# Mutational analysis of a minibinder against an Asgard HAD family hydrolase

The target is a HAD family hydrolase from the Asgard group.

Target sequence: MTELDILRKGFVAFIDGLWWGLRDNTGALSMYEGYSRGFKQMGQELAESIGGKGPEKAAVITGEILNAIGLEVEVNKRDIFIKSCPIWNRILQRGLEFAFHVEEICWMPLLEGIAEKTGSIPIAESSLRLIHIEGAKVDYKKTKAKKAFDKGDITKEEYDKQIVILDKGIESMVKYGHYRFE

Starting minibinder: MRVRVLVVNDDNEITEFEGDYPEDYLDIPGLPLDEDSRQLVYMDGDDIVIVTTRNPDYDFDDLGVDPDDVLIFR

This is the structural model for those sequences.
């Protein structure tokens, strides 16, 4: 395991442990504020250190920070696409999909901190969490279809047709978290 | 925003909590938030309803929720 792997895994473990520590000792609003302030300060300090102005530089800085902590990101001019996120994966593992609004208390605060130092404005277009919410509707519909088929309320042909329609819906969905600066 | 939390036990008995989201939701004792928990979270008008359980046999379909109102299903 490389030093970078240790730091990335350690960061995820710290964020995970901090959630439970704050929840147990301070309450929900203080917990959300703590995350937001911490991520905003990270954005401010790192953008100040790296330097640069304008929305394209803000996006480059964001991509460098997110990649360094282990996210899989793509930067295109002033747009950032999040393909995978180890913090989001830990949220899924813990069943915190609804409670831990990672886009609101981690990423947008980070981007706000970067934006202040680069003279830009951050915009959220989508997030892995919001994409997951749309997927939850499809997963629930599939579960209902499977139950109807197992009970004999619909035929295999009707069931297969419903699954095809739902799968086509998933294929047309936005796949990546998407943030940008302007 | 108002939240209602329905904790379903192994006998399908429901304990309901009500409060403000997110501050009251996170303080509910014994809330099953782990990889073994099952959840259905949905909108009911302006309210958030969170149904959570470790009962693998509980049928969320009995709640009659419109799939388009679903936010979380795990």
């Amino acid at each position: 395991m490389t030093e970078l792997d240790i730091l990335r895994k350690g960061f995820v473990a710290f964020i995970d442990g901090l959630w439970w520590g704050l929840r147990d000792n301070t309450g929900a609003l203080s917990m959300y504020e703590g995350y937001s302030r911490g991520f905003k300060q990270m954005g401010q300090e790192l953008a100040e250190s790296i330097g640069g102005k304008g929305p394209e530089k803000a996006a480059v800085i964001t991509g460098e920070i997110l990649n360094a902590i282990g996210l899989e990101v793509e930067v295109n001019k002033r747009d950032i696409f999040i393909k995978s996120c180890p913090i989001w994966n830990r949220i899924l593992q813990r069943g915190l999909e609804f409670a831990f609004h990672v886009e609101e208390i981690c990423w947008m605060p980070l981007l706000e901190g970067i934006a202040e130092k680069t003279g830009s404005i951050p915009i959220a277009e989508s997030s892995l969490r919001l994409i997951h919410i749309e997927g939850a509707k499809v997963d629930y519909k599939k579960t209902k279809a499977k139950k109807a088929f197992d009970k004999g309320d619909i035929t295999k042909e009707e069931y297969d047709k419903q699954i095809v329609i739902l799968d086509k819906g998933i294929e047309s969905m936005v796949k990546y978290g998407h943030y940008r600066f302007e | 925003m108002r939240v209602r939390v329905l904790v379903v036990n192994d006998d399908n008995e429901i304990t309901e909590f009500e409060g403000d989201y997110p501050e009251d939701y996170l303080d509910i004792p014994g809330l099953p938030l782990d990889e073994d928990s099952r959840q259905l979270v949905y909108m009911d008008g302006d309210d958030i309803v969170i149904v959570t359980t470790r009962n693998p046999d509980y049928d969320f379909d009995d709640l009659g929720v419109d799939p388009d109102d679903v936010l979380i299903f795990r």

All structures and binding outcomes described here are computed, not measured.

## 1. p.Phe73Trp

Binder Phe73, on strand 5, lies against target Asp139, Tyr140 and Thr143. With p.Phe73Trp in place, the design is predicted to bind far worse. No reliable binding mode emerges, so contacts cannot explain the loss, and the starting design remains the current lead.

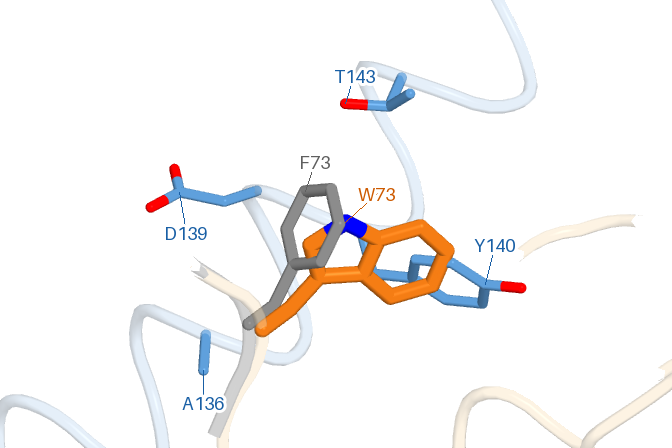
p.Phe73Trp overlaid on the earlier pose near target Asp139, Tyr140 and Thr143, with the old side chain gray, the new one orange and target residues blue. Only one of the repeated predictions is pictured each time, with dashes for its possible hydrogen bonds; a bond that most other predictions lack is treated as absent in the text.

## 2. p.Ile28Val and p.Ile72Phe

In the binder, loop residue Ile28 grazes target Arg23, while Ile72 on strand 5 meets target Glu97 and Phe98. Should both mutations be made, recognition is expected to improve. Val28 stays peripheral, whereas Phe72 additionally reaches target Ile133 and Ala136. The ring may bridge these surfaces better, although neither mutation is tested alone. Both are carried forward.

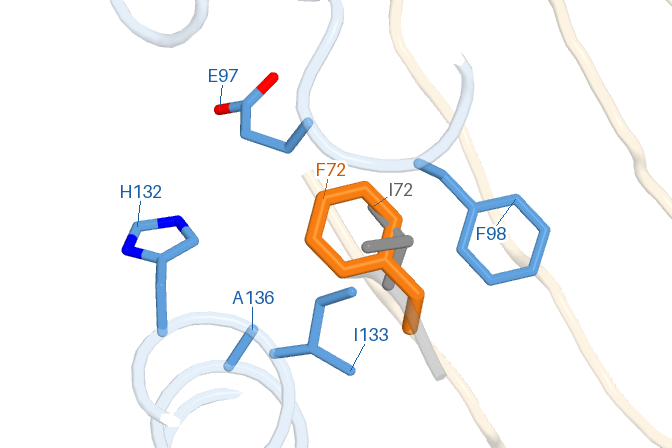
p.Ile72Phe among target Glu97, Phe98, Ile133 and Ala136.

## 3. p.Glu35Tyr, p.Leu71Asp and p.Arg74His

Binder loop residue Glu35 rests against target Arg94, their backbones hydrogen-bonded. On strand 5, Leu71 skims target Ile133 and Lys137, while Arg74 touches target Gly95 and pairs with Glu97. Judged against the current lead, this variant's predicted hold is far looser, and it is dropped. Its placement is uncertain; losing the arginine's salt bridge is one possible cause.

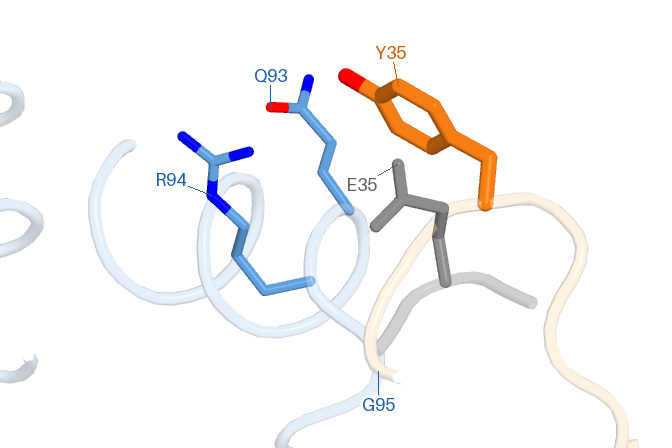
p.Glu35Tyr beside target Gln93, Arg94 and Gly95.

## 4. p.Glu23Ile, p.Phe72Gly and p.Phe73Val

Binder Glu23, in helix 1, touches target Leu29. Binder Phe72 spans target Glu97, Phe98, Ile133 and Ala136, and binder Phe73 meets target Tyr140. With these mutations, modelled binding is much worse, and the lead stands. No dependable complex is obtained, plausibly because two adjacent rings are removed and glycine favors strands poorly.

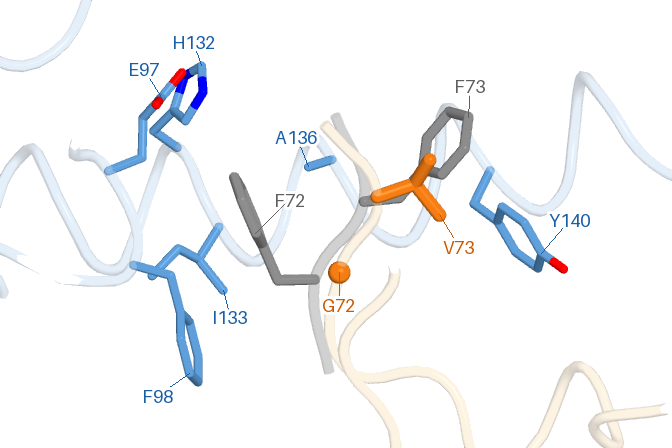
p.Phe72Gly and p.Phe73Val overlaid on the earlier pose near target Phe98, Ile133 and Tyr140.

## 5. p.Phe72Trp and p.Phe73His

The same binder phenylalanines cover the target from Phe98 across to Tyr140. Should they become tryptophan and histidine, recognition is predicted to deteriorate sharply. Trp72 adds target His132, and His73 hydrogen-bonds to target Asp139 and the backbones of Ala136 and Tyr140. However, the binder shifts, and its Tyr21 loses hydrogen bonds to target Phe98 and His101. Local gains seem to cost alignment elsewhere, and neither mutation is kept.

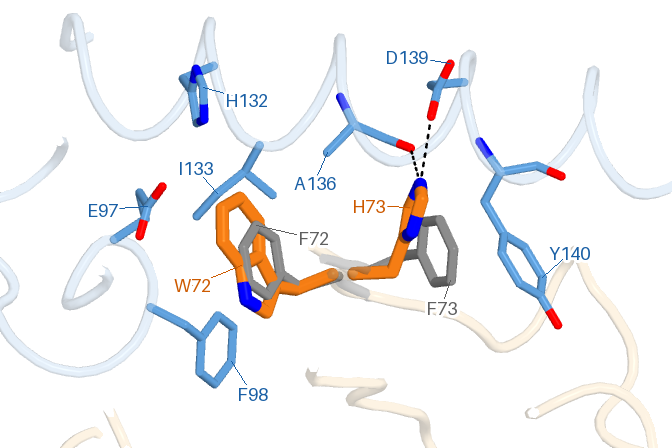
p.Phe72Trp and p.Phe73His with target Phe98, His132, Asp139 and Tyr140.

## 6. p.Glu23Tyr

Glu23 in binder helix 1 contacts only target Leu29. Relative to the current lead, the p.Glu23Tyr variant's computed hold is looser. The ring adds target Ala28 and Tyr32, but binder Tyr21 loses its hydrogen bond to the target Phe98 backbone. These contacts do not clearly explain the decline, and the variant is set aside.

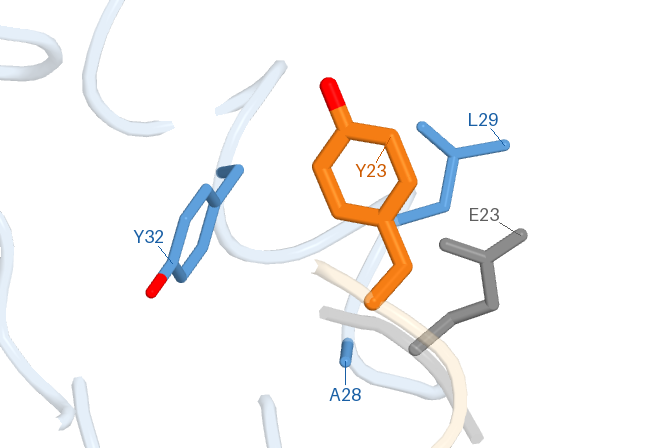
p.Glu23Tyr against target Ala28, Leu29 and Tyr32.

## 7. p.Glu23Tyr, p.Leu40Phe and p.Phe73Trp

Binder Glu23 touches target Leu29, while binder Leu40 (strand 3) and Phe73 both meet target Tyr140. With all three mutations, the design is predicted to bind better, and it becomes the lead. Tyr23 covers target Ala28, Leu29 and Tyr32, and Phe40 stays against target Tyr140. Trp73 lies across target Ala136, Tyr140 and Thr143 and donates a hydrogen bond to Asp139.

Tyr23 and Trp73 were each unfavorable alone, so context appears to matter. Phe40 or the previously acquired Phe72 may help seat the indole, but no variant isolates this.

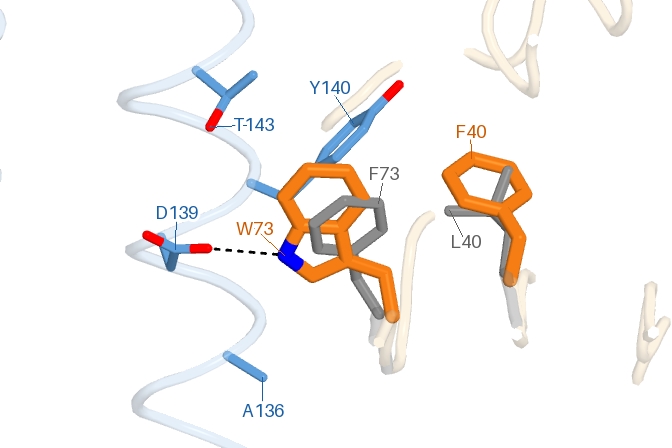
p.Phe73Trp and p.Leu40Phe around target Ala136, Asp139, Tyr140 and Thr143.

## 8. p.Tyr21Phe

Binder loop residue Tyr21 nestles against target Phe98 and His101, hydrogen-bonding to His101 and the Phe98 backbone. Should p.Tyr21Phe be made, recognition is expected to deteriorate greatly. The ring keeps its neighbors but both bonds vanish, suggesting that the hydroxyl anchors this loop. Tyr21 is retained.

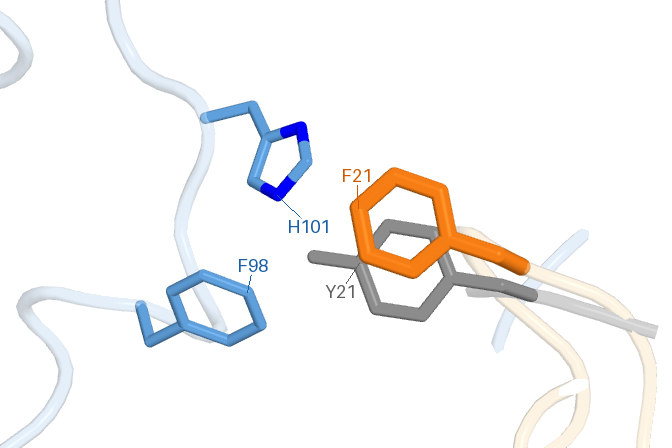
p.Tyr21Phe beside target Phe98 and His101.

## 9. p.Gln39Glu

Gln39, on binder strand 3, only brushes target Gly95 and Phe98. Judged against the current lead, the p.Gln39Glu variant's predicted hold is firmer, and the mutation is adopted. Glu39 remains marginal. Elsewhere, binder Asp59 pairs with target Lys147 and binder Arg74 bonds to the target Gly95 backbone, while binder Tyr21 loses its bond to target Phe98. Any benefit is probably indirect or electrostatic.

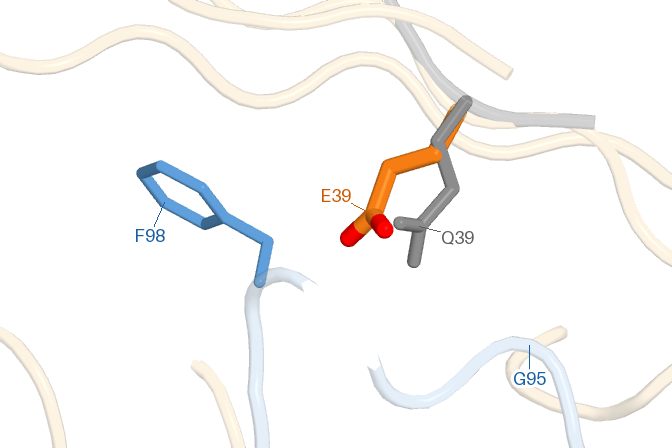
p.Gln39Glu near target Gly95 and Phe98.

## 10. p.Leu33Lys

Binder loop residue Leu33 sits on target Leu96 and Ala99. With p.Leu33Lys in place, modelled binding is far worse. Lysine turns toward target Trp20 and Asp24, gaining a salt bridge but approaching positively charged Arg23, and binder Glu35 disengages from target Arg94. A charge seems ill suited to this nonpolar patch, and leucine stays.

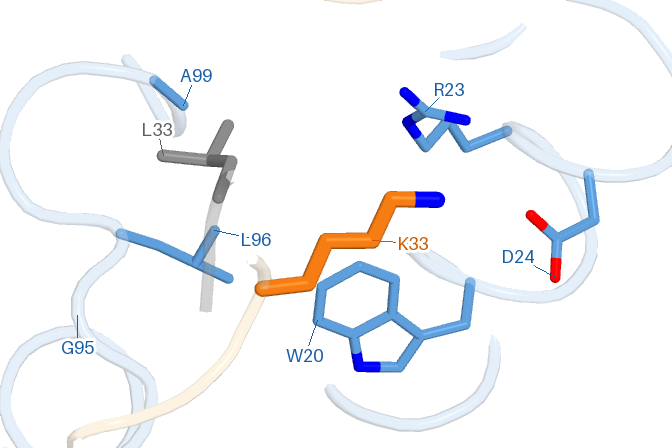
p.Leu33Lys with target Trp20, Arg23, Asp24, Leu96 and Ala99.

## 11. p.Asp61Ser

Binder loop residue Asp61 hydrogen-bonds to target Tyr140 and forms salt bridges with Lys144 and Lys147. Should it become serine, predicted recognition deteriorates severely, so the lead is unchanged. The variant cannot be placed reliably, plausibly because a short, neutral side chain cannot replace the carboxylate between two lysines.

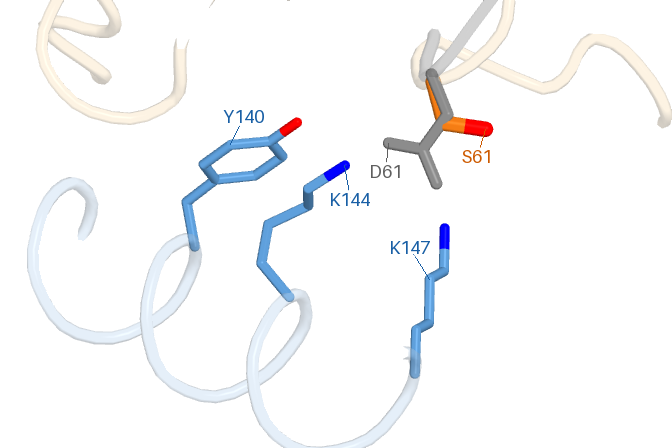
p.Asp61Ser overlaid on the earlier pose near target Tyr140, Lys144 and Lys147.

## 12. p.Tyr23Phe, p.Asp34Ser and p.Asp61Trp

Binder Tyr23 covers target Ala28, Leu29 and Tyr32; binder loop residue Asp34 grazes target Trp20, Arg94 and Gly95; and binder Asp61 engages the two target lysines. Against the current lead, this variant's computed hold is far looser, and it is discarded. Phe23 preserves its packing and Ser34 stays peripheral. Trp61 lies along target Tyr140, Thr143, Lys144 and Lys147 without the former polar bonds, the likeliest cause given the serine result.

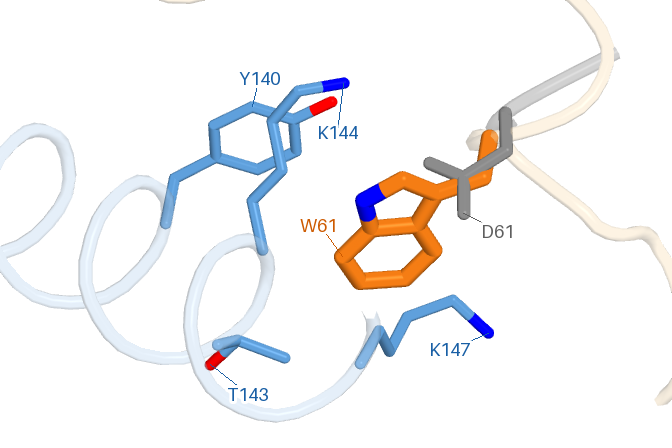
p.Asp61Trp along target Tyr140, Thr143, Lys144 and Lys147.

## 13. p.Leu26Ile, p.Leu71Pro and p.Phe72Tyr

Leu26, in binder helix 1, contacts target Trp19, Ala28, Tyr32 and Ala99. Binder Leu71 skims target Ile133 and Lys137, and binder Phe72 bridges target Phe98 and Ile133. With these mutations, the design is predicted to bind much worse, and none is retained. No credible arrangement emerges. Proline may disrupt strand 5, although the three effects cannot be separated.

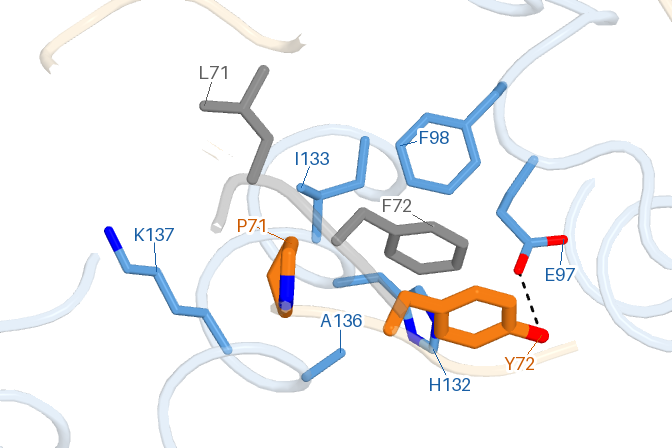
p.Phe72Tyr and p.Leu71Pro near target Phe98, Ile133, Ala136 and Lys137.

## 14. p.Leu33Ile, p.Glu35Lys and p.Phe72Leu

In the binder, Leu33 meets target Leu96 and Ala99, Glu35 forms a salt bridge with target Arg94, and Phe72 reaches target Ile133 and Ala136. Should all three mutations be made, recognition is expected to deteriorate steeply. Ile33 keeps its partners, but Lys35 retains only a backbone hydrogen bond, and Leu72 loses both those target residues. Binder Trp73 also loses its bond to target Asp139. Charge reversal and reduced packing may both contribute, and the lead stands.

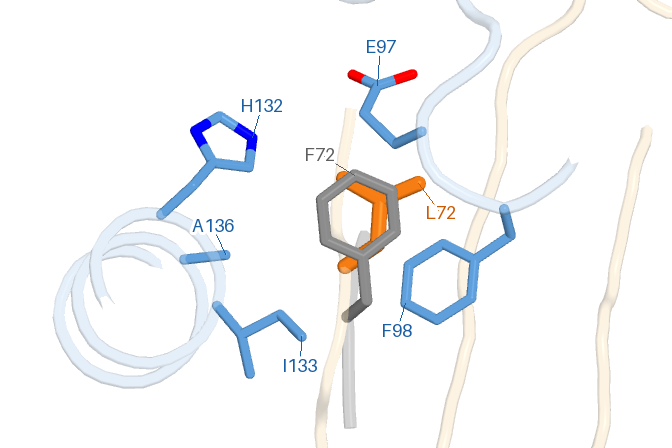
p.Phe72Leu among target Glu97, Phe98, Ile133 and Ala136.

## 15. p.Glu35Gln

Binder Glu35 engages target Arg94 through packing, a backbone hydrogen bond and a salt bridge. Judged against the current lead, the p.Glu35Gln variant's predicted hold is about the same. Gln35 keeps the packing and backbone bond, suggesting that the salt bridge adds little. The mutation is not adopted.

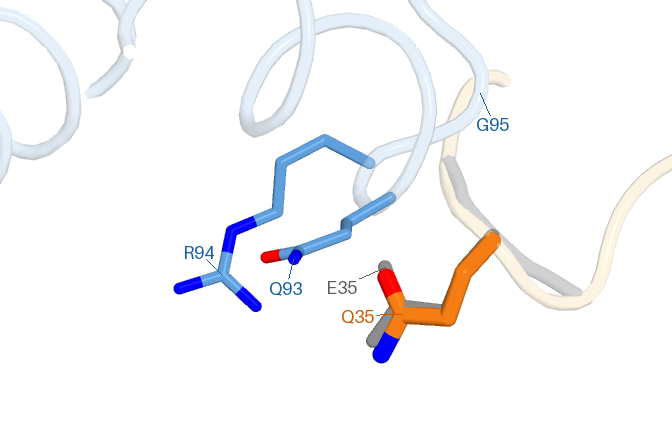
p.Glu35Gln beside target Gln93, Arg94 and Gly95.

## What the predictions favor

The best design is variant 9, carrying p.Glu23Tyr, p.Ile28Val, p.Gln39Glu, p.Leu40Phe, p.Ile72Phe and p.Phe73Trp. It is predicted to bind far better than the starting design, with a confidently modelled interface.

Final sequence: MRVRVLVVNDDNEITEFEGDYPYDYLDVPGLPLDEDSREFVYMDGDDIVIVTTRNPDYDFDDLGVDPDDVLFWR

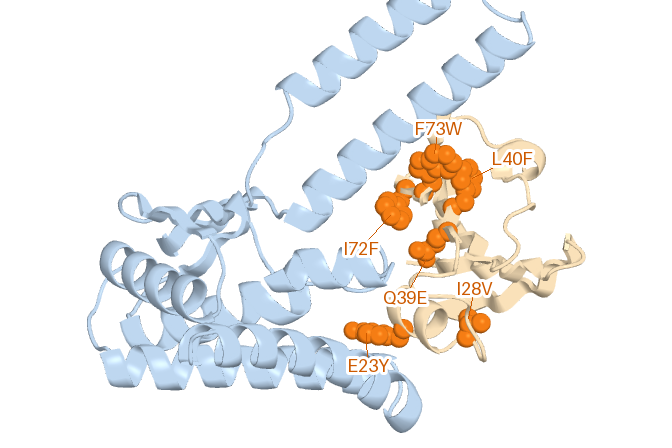
The final complex, with the target pale blue, the binder pale orange and side chains that differ from the start as orange spheres.

The predictions favor broad nonpolar packing secured by polar anchors. Binder Phe72 bridges target Phe98 and Ile133, binder Phe40 and Trp73 meet target Tyr140, and binder Tyr23, Leu26 and Leu33 cover the surface around target Tyr32 and Ala99. Tyr23 and Trp73 are favored only in the combination that includes Phe40 and Phe72. The binder's clearest anchors are the Tyr21 hydroxyl at target His101 and the Asp61 carboxylate at target Lys144 and Lys147. Glutamate is preferred to glutamine at binder position 39, while either serves at 35.

The predictions disfavor removing either anchor or placing lysine at position 33. Less certainly, because these mutations were only tested in combination, they also disfavor replacing Phe72 or introducing glycine, proline or aspartate into strand 5.